# Side-chain substitutions in a minibinder against a nucleotidyltransferase domain

The starting design is a 76-residue minibinder that lays two helices against a nucleotidyltransferase domain-containing protein from a Planctomycetota bacterium.

Target sequence: MPLGLAIDQQRLADLCRRYHVQKLELFGSRAKGTERPDSDVDLLVTFESGYTPGLEFFGMADEFAVLFGHPVDLFTRTSVEHLPNRYKRESILSATQPIYVAA

Starting binder sequence: NEYIEQLIKYLRRFVEKFIRRLERIIRRLKEGEDPDDVIEDFEDFVEDFIDMFYLKARIFRDALKQLAKEIRRLLQ

Predicted complex (target, then binder):
């Protein structure tokens, strides 16, 4: 896993299952290997089919931040797919690294 | 109220990134870095920030739409 030794995979999987996450992807500087030690963890989340979170989405970033030991910036993959800036959209989606996929 | 606090924290962290970059830009100019380089870096950041703000706004809209759907279901 690209986030170093501090990540508890069982806790990651438990958190993702609780929030109905189908896939969690790293993007941004940490996915490209250009991060500073204090860089945010940029995450794209894809939820299970038929699930759309309400306000609970906004608490997920905090729970992931505790798990990773870094601030987390959480986005949905769907929001990126609708980003009008094609260059930025393609730059993000082409440089992701999956860190959790539901079985 | 806990959800509201988490929403505020989510949005505050985003705005704080902009503020921190602005403070860094001001410091680099005070330290004598080439203004053309500093301004170019800031302009790139502003474009990125606007794109990230767009993503946040869509996420917020979708979460509120889902909340509205759930309220409507509960009132049936």
């Amino acid at each position: 896993m690209p986030l170093g030794l501090a990540i508890d995979q069982q806790r990651l999987a438990d958190l993702c299952r609780r929030y109905h996450v189908q896939k969690l992807e790293l993007f941004g500087s940490r996915a490209k290997g250009t991060e500073r030690p204090d860089s945010d963890v940029d995450l794209l989340v894809t939820f299970e089919s038929g699930y759309t979170p309400g306000l609970e989405f906004f608490g997920m970033a905090d729970e992931f931040a505790v798990l990773f030991g870094h601030p987390v910036d959480l986005f949905t993959r769907t929001s990126v797919e609708h980003l009008p800036n094609r260059y930025k959209r393609e730059s993000i989606l082409s440089a992701t690294q999956p860190i959790y996929v539901a079985a | 109220n806990e959800y509201i606090e988490q929403l505020i924290k989510y949005l505050r962290r985003f705005v704080e990134k902009f503020i921190r970059r602005l403070e860094r830009i001001i410091r680099r100019l005070k330290e004598g870095e080439d203004p053309d380089d500093v301004i170019e870096d800031f302009e790139d950041f502003v474009e990125d920030f606007i794109d990230m703000f767009y993503l946040k706004a869509r996420i917020f809209r979708d979460a509120l739409k889902q909340l509205a759907k759930e309220i409507r279901r509960l009132l049936q």

Helix 1 of the binder rests on the target helix that carries Phe57, Phe58 and Asp62. Helix 2 crosses Phe75 on a target strand and covers the stretch from Ser79 to Lys88, while its far end meets the target loop from Thr52 to Gly54. All structures and binding effects described here come from computer models of the interface, not from measurement. Each variant is compared with the parent sequence, meaning the best design up to that point.

(1) Ile4Phe leaves predicted affinity about the same. Neither isoleucine nor phenylalanine makes steady contact with the target from this helix 1 position, so the larger ring apparently has nothing to add. The parent sequence is kept.

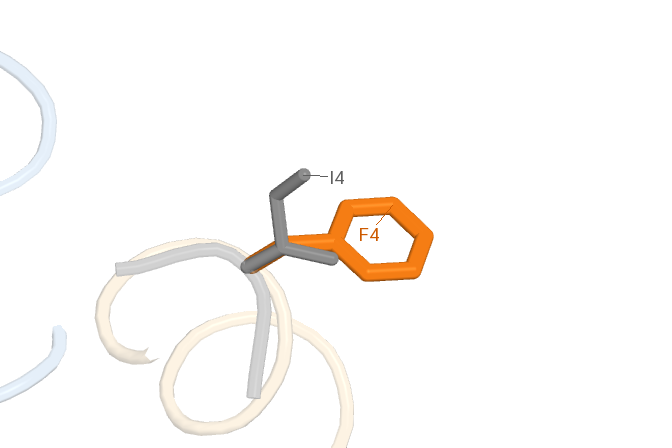
Ile4Phe, with the old side chain in gray and the new one in orange; target residues, blue in these close-ups, are too distant to be drawn here. Only one of the repeated predictions is pictured each time, with dashes for its possible hydrogen bonds; the text counts only contacts that most of the models share.

(2) Lys9Phe + Tyr10Phe makes the modelled interaction much weaker and is dropped. In helix 1 of the parent, Lys9 forms a salt bridge with target Asp62, while Tyr10 packs against target Phe57 and Phe58 and hydrogen-bonds to the backbone of Leu74. The variant cannot be placed reliably on the target. Losing the positive charge, the hydroxyl or both could be responsible.

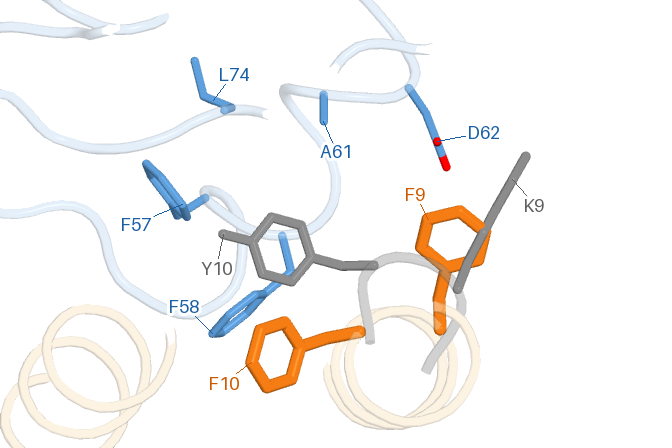
Lys9Phe + Tyr10Phe with target Phe57, Phe58, Ala61, Asp62 and Leu74.

(3) Leu55Lys + Leu64Lys, both in helix 2, underperforms badly in silico and is discarded. Binder Leu55 normally sits among target Phe75, Ser79, Val80 and Leu83, whereas Leu64 only grazes the target's own Leu55. No dependable binding pose emerges. Burying a charge in the largely nonpolar Phe75 patch is the likelier cause, although neither substitution is tested alone.

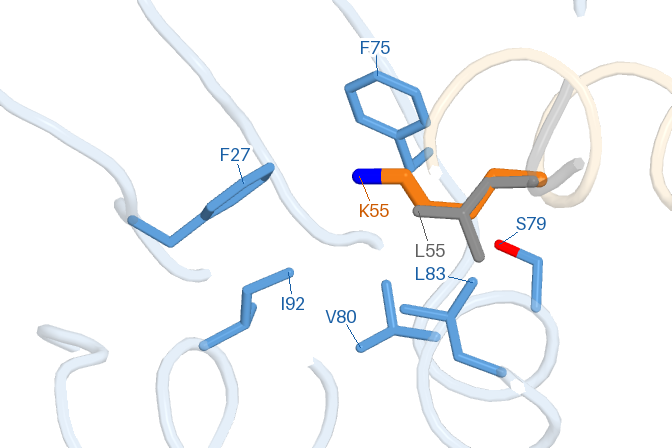
Leu55Lys with target Phe27, Phe75, Ser79, Val80, Leu83 and Ile92.

(4) With Leu64Tyr, predicted affinity is lower, and leucine stays. Its faint contact with target Leu55 disappears, and the tyrosine finds no steady partner. So small a loss hardly explains the result; the leucine may also help the binder's helices pack together.

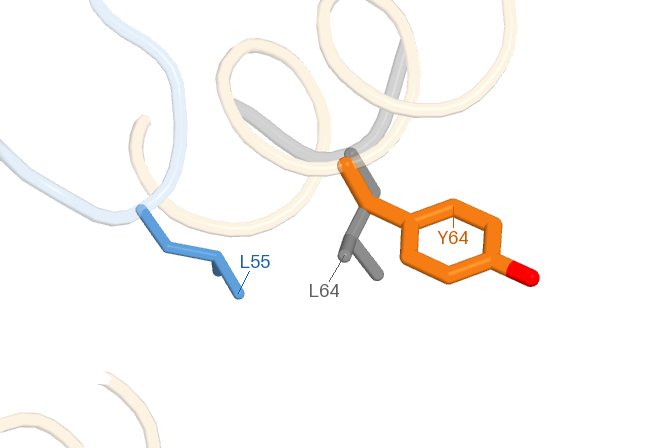
Leu64Tyr beside target Leu55.

(5) Tyr10Phe + Lys17Met lowers predicted affinity sharply and is not retained. The pair removes the hydroxyl that bonds to the backbone of target Leu74 and the helix 1 charge that pairs with target Asp40 and Asp73. The model no longer settles on a reliable arrangement. Both variants containing Phe10 fare poorly, which suggests a role for the hydroxyl, but each also removes a lysine.

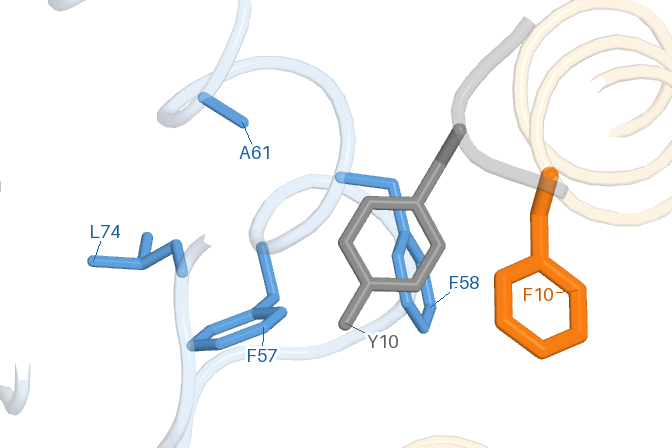
Tyr10Phe with target Phe57, Phe58, Ala61 and Leu74.

(6) Met52Glu makes the modelled interaction stronger and becomes the parent sequence. Like methionine, the glutamate packs from helix 2 against target Phe75, but it also brings a negative charge close to target Asp73. Elsewhere, binder Lys17 loses its salt bridge to target Asp40, and binder Glu70 lies near the like charge of target Glu56. These contacts do not explain the gain. One possibility is that nearby positive groups, such as binder Lys56, offset the new charge.

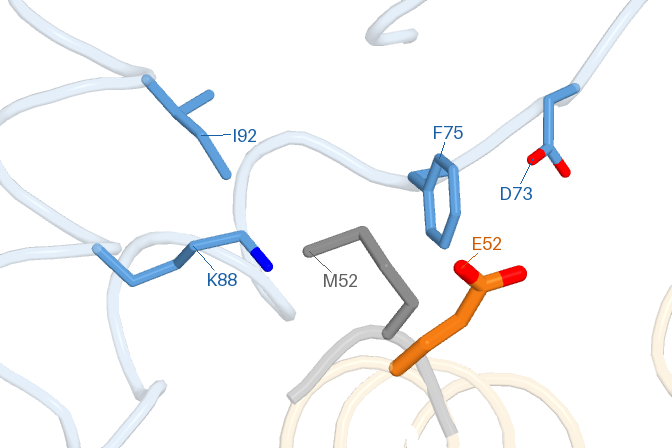
Met52Glu with target Asp73, Phe75, Lys88 and Ile92.

(7) For Lys17Arg, predicted affinity is much lower, so lysine remains. Lys17 pairs with target Asp73, while arginine reaches both Asp73 and Asp40, and binder Ile59 gains contact with target Phe58. The contacts look favorable and leave the loss unexplained. An extra salt bridge evidently does not guarantee a better prediction.

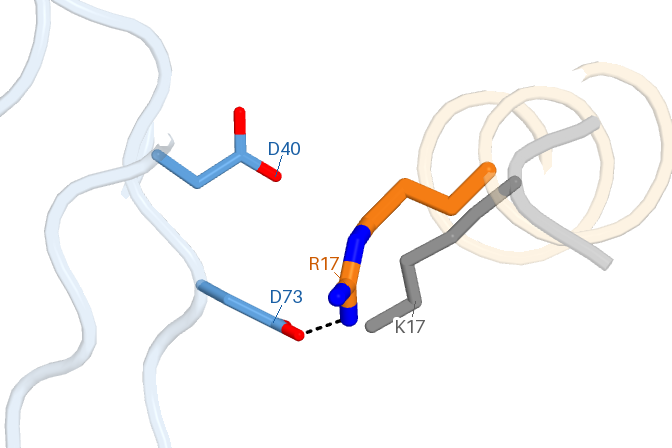
Lys17Arg with target Asp40 and Asp73.

(8) Arg13Glu greatly weakens the modelled interaction and is set aside. In the current parent, this helix 1 arginine forms a salt bridge with target Asp40 and rests against Pro71. With glutamate, the binder's position becomes uncertain. Reversing the charge probably turns attraction into repulsion beside the target's acidic Asp40 and Asp73.

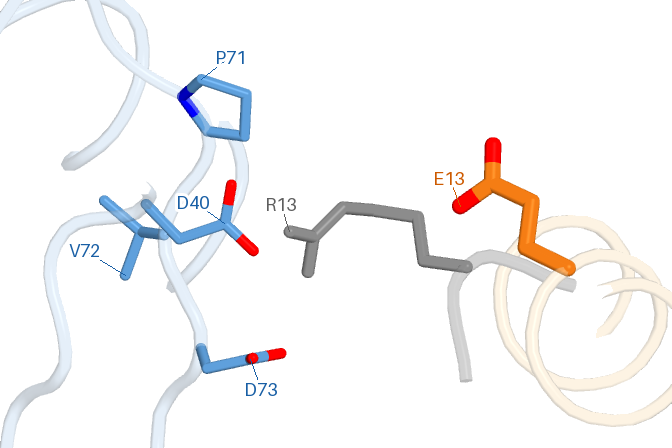
Arg13Glu with target Asp40, Pro71, Val72 and Asp73.

(9) Gln66Lys underperforms the parent sequence in silico and is not adopted. Glutamine, late in helix 2, lies along target Thr52, Pro53 and Gly54. Lysine keeps the packing on Pro53 and Gly54, hydrogen-bonds to the Thr52 backbone and forms a salt bridge with target Glu56. Binder Ile59 also gains contacts, and binder Glu70 no longer crowds Glu56. These apparent gains do not account for the outcome, though glutamine may simply fit the loop better.

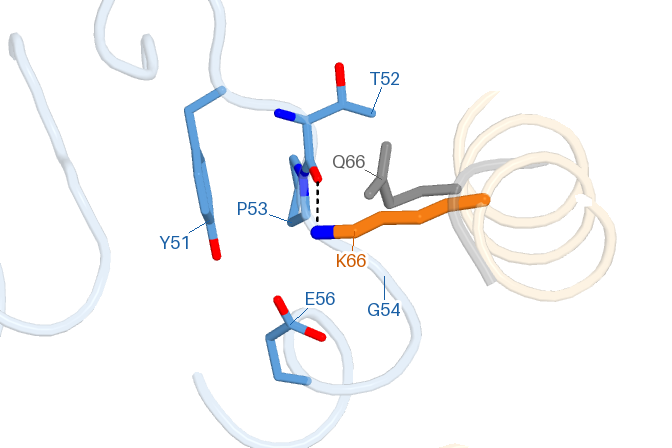
Gln66Lys with target Tyr51, Thr52, Pro53, Gly54 and Glu56.

(10) Asp51Phe + Asp62Arg, both in helix 2, gives far lower predicted affinity and is dropped. Binder Asp51 packs against target Leu83 and Asn85 and hydrogen-bonds to the latter, while binder Asp62 only brushes target Thr52 and Pro53. The variant has no trustworthy pose. Phenylalanine is bulky and cannot make the Asn85 bond, a plausible cause, but the arginine may contribute too.

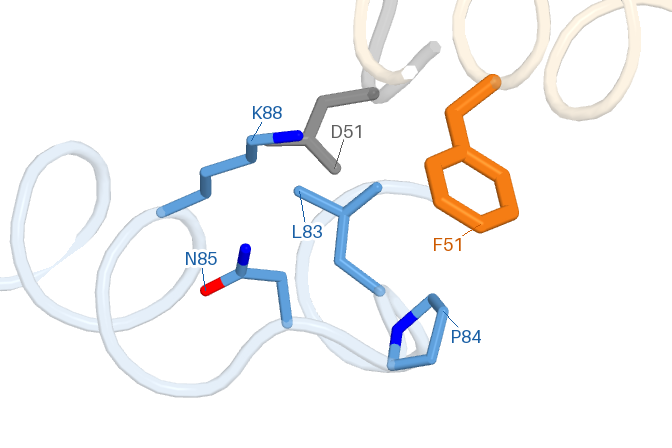
Asp51Phe with target Leu83, Pro84, Asn85 and Lys88.

(11) Lys56Arg performs on a par with the parent in silico, and lysine is kept. Both side chains extend from helix 2 to pair with target Asp73 and lie against Phe75, so a long, positively charged residue of either kind seems to serve. Binder Ile59 again picks up target Phe58, with no clear benefit.

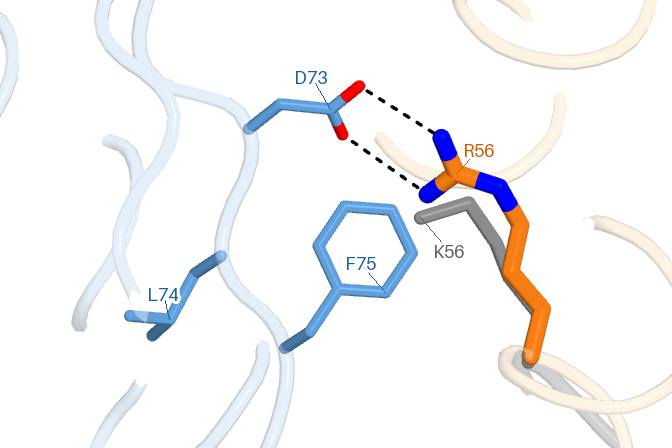
Lys56Arg with target Asp73, Leu74 and Phe75.

(12) Under Leu64Trp + Gln66Asn, the modelled interaction gets much weaker, and the parent stands. Tryptophan makes only the marginal contact with target Leu55 that leucine did. The shorter asparagine touches target Thr52 and hydrogen-bonds to its backbone but gives up Pro53 and Gly54. Reduced coverage of the loop may matter, as may a ring at position 64, where tyrosine was unfavorable; this variant cannot separate the two.

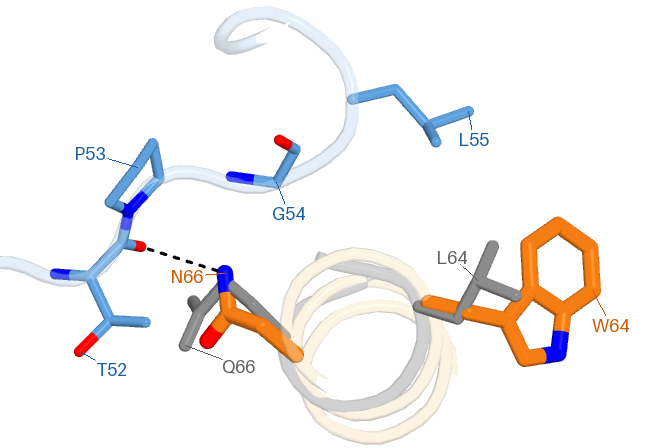
Leu64Trp + Gln66Asn with target Thr52, Pro53, Gly54 and Leu55.

(13) Asp51Gly underperforms by a wide margin in silico and is discarded. Glycine has no side chain to pack on target Leu83 and Asn85 or hydrogen-bond to Asn85, and no reliable complex is obtained. As a single substitution, it shows that the prediction depends on position 51. The lost contacts are a likely reason, though glycine also tends to destabilize helices.

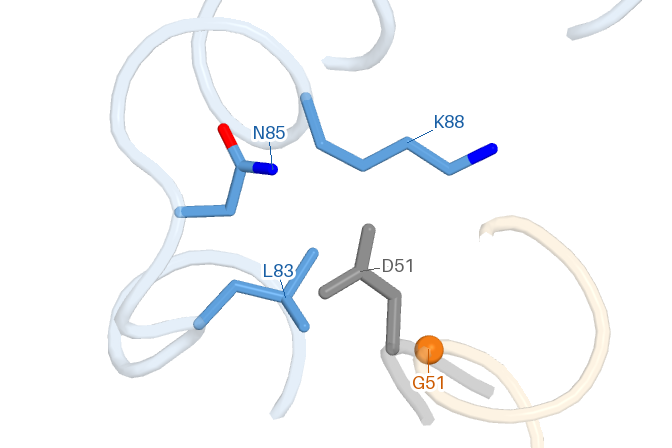
Asp51Gly with target Leu83, Asn85 and Lys88.

(14) With Lys9Arg + Gln66Leu, predicted affinity falls steeply, and neither substitution is kept. Arginine preserves the charge that Lys9 presents to target Asp62, but changes its shape. Leucine replaces the polar amide lying along target Thr52, Pro53 and Gly54 with a branched hydrocarbon. The binding pose becomes uncertain. The result fits a preference for glutamine at 66, although Arg9 could equally be involved.

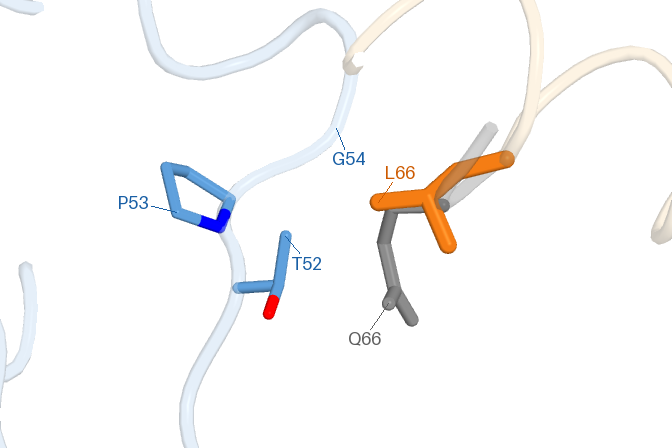
Gln66Leu with target Thr52, Pro53 and Gly54.

(15) Asp51Lys + Lys56Ile leaves the modelled interaction far weaker and is not carried forward. It replaces the aspartate that bonds to target Asn85 and the lysine that bridges to target Asp73 across Phe75, and the binder cannot be positioned with confidence. Lys51 could be repelled by target Lys88. Ile56 would also leave binder Glu52 and target Asp73 without a neighboring positive charge, so either change may be costly.

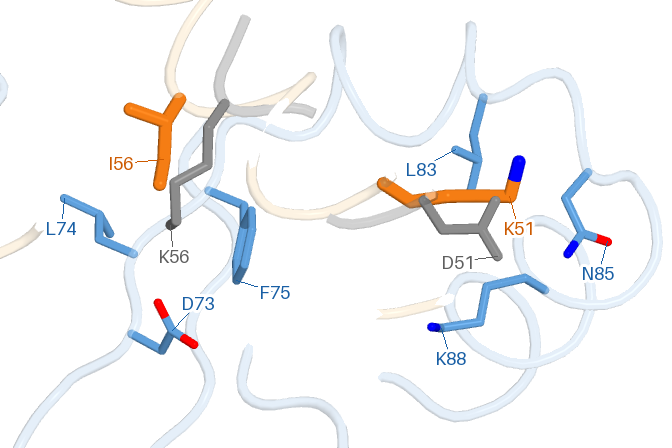
Asp51Lys + Lys56Ile laid onto the earlier design's pose, with target Asp73, Leu74, Phe75, Leu83, Asn85 and Lys88.

(16) Gln6Ser + Glu70Arg outperforms in silico and becomes the new parent sequence. In helix 1, Gln6 packed against target Phe58 and Gly59; serine keeps Phe58 and adds a hydrogen bond to target Asp62, while binder Tyr3 takes up Gly59. In helix 2, Glu70 faced the like charge of target Glu56; arginine forms a salt bridge with it and hydrogen-bonds to the target Thr52 backbone. Binder Ile59 also gains target Phe58. Both substitutions plausibly improve polar complementarity, but their shares of the gain are unknown.

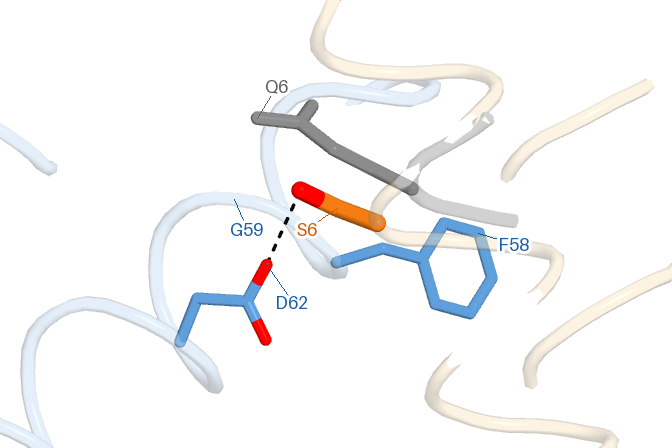
Gln6Ser with target Phe58, Gly59 and Asp62.

(17) Arg58Phe leaves the modelled interaction essentially unchanged, and arginine is retained. From helix 2, Arg58 packs against target Ser79 and His82 and hydrogen-bonds to the histidine. Phenylalanine loses that bond but keeps the packing and extends it to target Thr78. Binder Arg13 gains target Pro71, while Ile59 loses target Phe58. The gains and losses may roughly cancel.

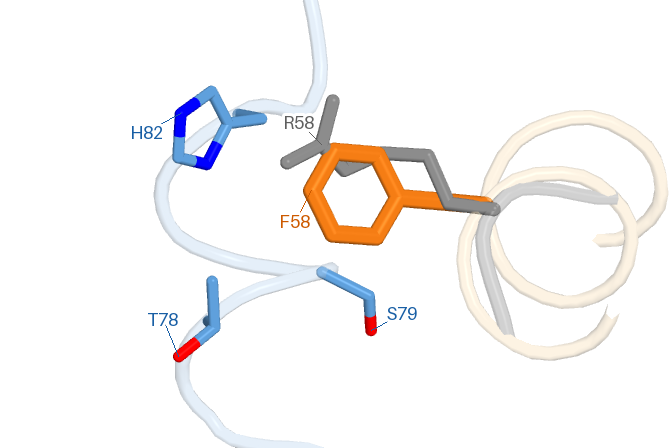
Arg58Phe with target Thr78, Ser79 and His82.

(18) Asp41Glu has no clear effect on predicted affinity and is not adopted. Neither acid makes steady contact with the target from this part of helix 2, so a longer side chain with the same charge presumably changes little. Binder Lys9 gains some packing against target Asp62 without shifting the outcome.

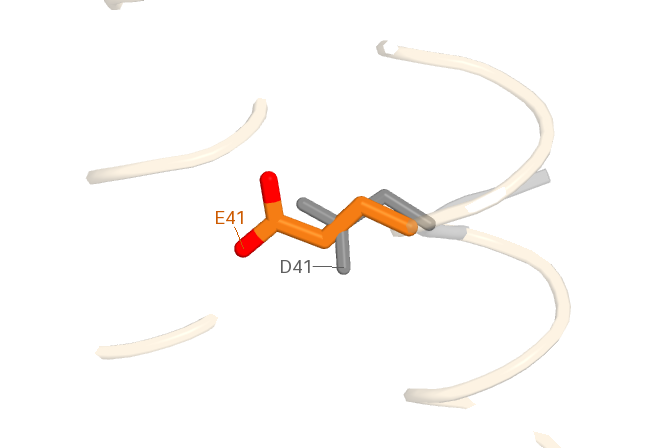
Asp41Glu, with no target residue near enough to be drawn.

The best design overall is variant 16, which carries Gln6Ser + Met52Glu + Glu70Arg. Its predicted affinity is far higher than that of the starting design, and its interface is modelled with confidence.

Final binder sequence: NEYIESLIKYLRRFVEKFIRRLERIIRRLKEGEDPDDVIEDFEDFVEDFIDEFYLKARIFRDALKQLAKRIRRLLQ

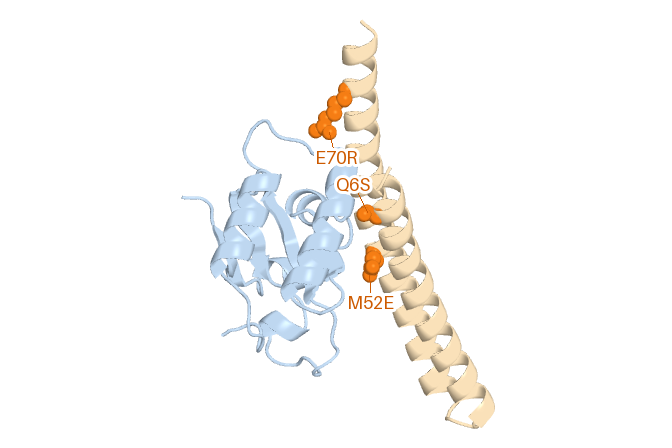
The whole final complex, with the target in pale blue, the binder in pale orange and the side chains that differ from the start as orange spheres.

The predictions favor a binder that covers two nonpolar patches on this target. Around target Leu55, Phe57 and Phe58, the binder supplies aromatic and aliphatic side chains: Tyr3, Leu7, Tyr10, Ile59, Phe60, Ala63 and Leu67. On the patch formed by target Phe75, Val80 and Leu83, it supplies Tyr54 and Leu55. Most of these positions were never varied, so their importance is inferred mainly from the structure.

Around these patches, the predictions favor positive side chains facing the target's acids: binder Lys9 at Asp62, Arg13 at Asp40 and Asp73, Lys17 and Lys56 at Asp73, and Arg70 at Glu56. Arginine can replace lysine at 56 but not at 17. The models also prefer aspartate at 51 beside target Asn85, glutamine at 66 along the target's Thr52 loop, and glutamate over methionine at 52 despite the nearby like charge. Ser6 is supported only together with Arg70. Position 58 accepts arginine or phenylalanine, and the substitutions tried at 4 and 41 make little difference.

The changes to avoid, as predicted, are an acid at 13, glycine at 51, tyrosine at 64 and lysine at 66. Paired substitutions also argue, less directly, against a charge at 55, loss of the Tyr10 hydroxyl and removal of the lysines that face the target's acids.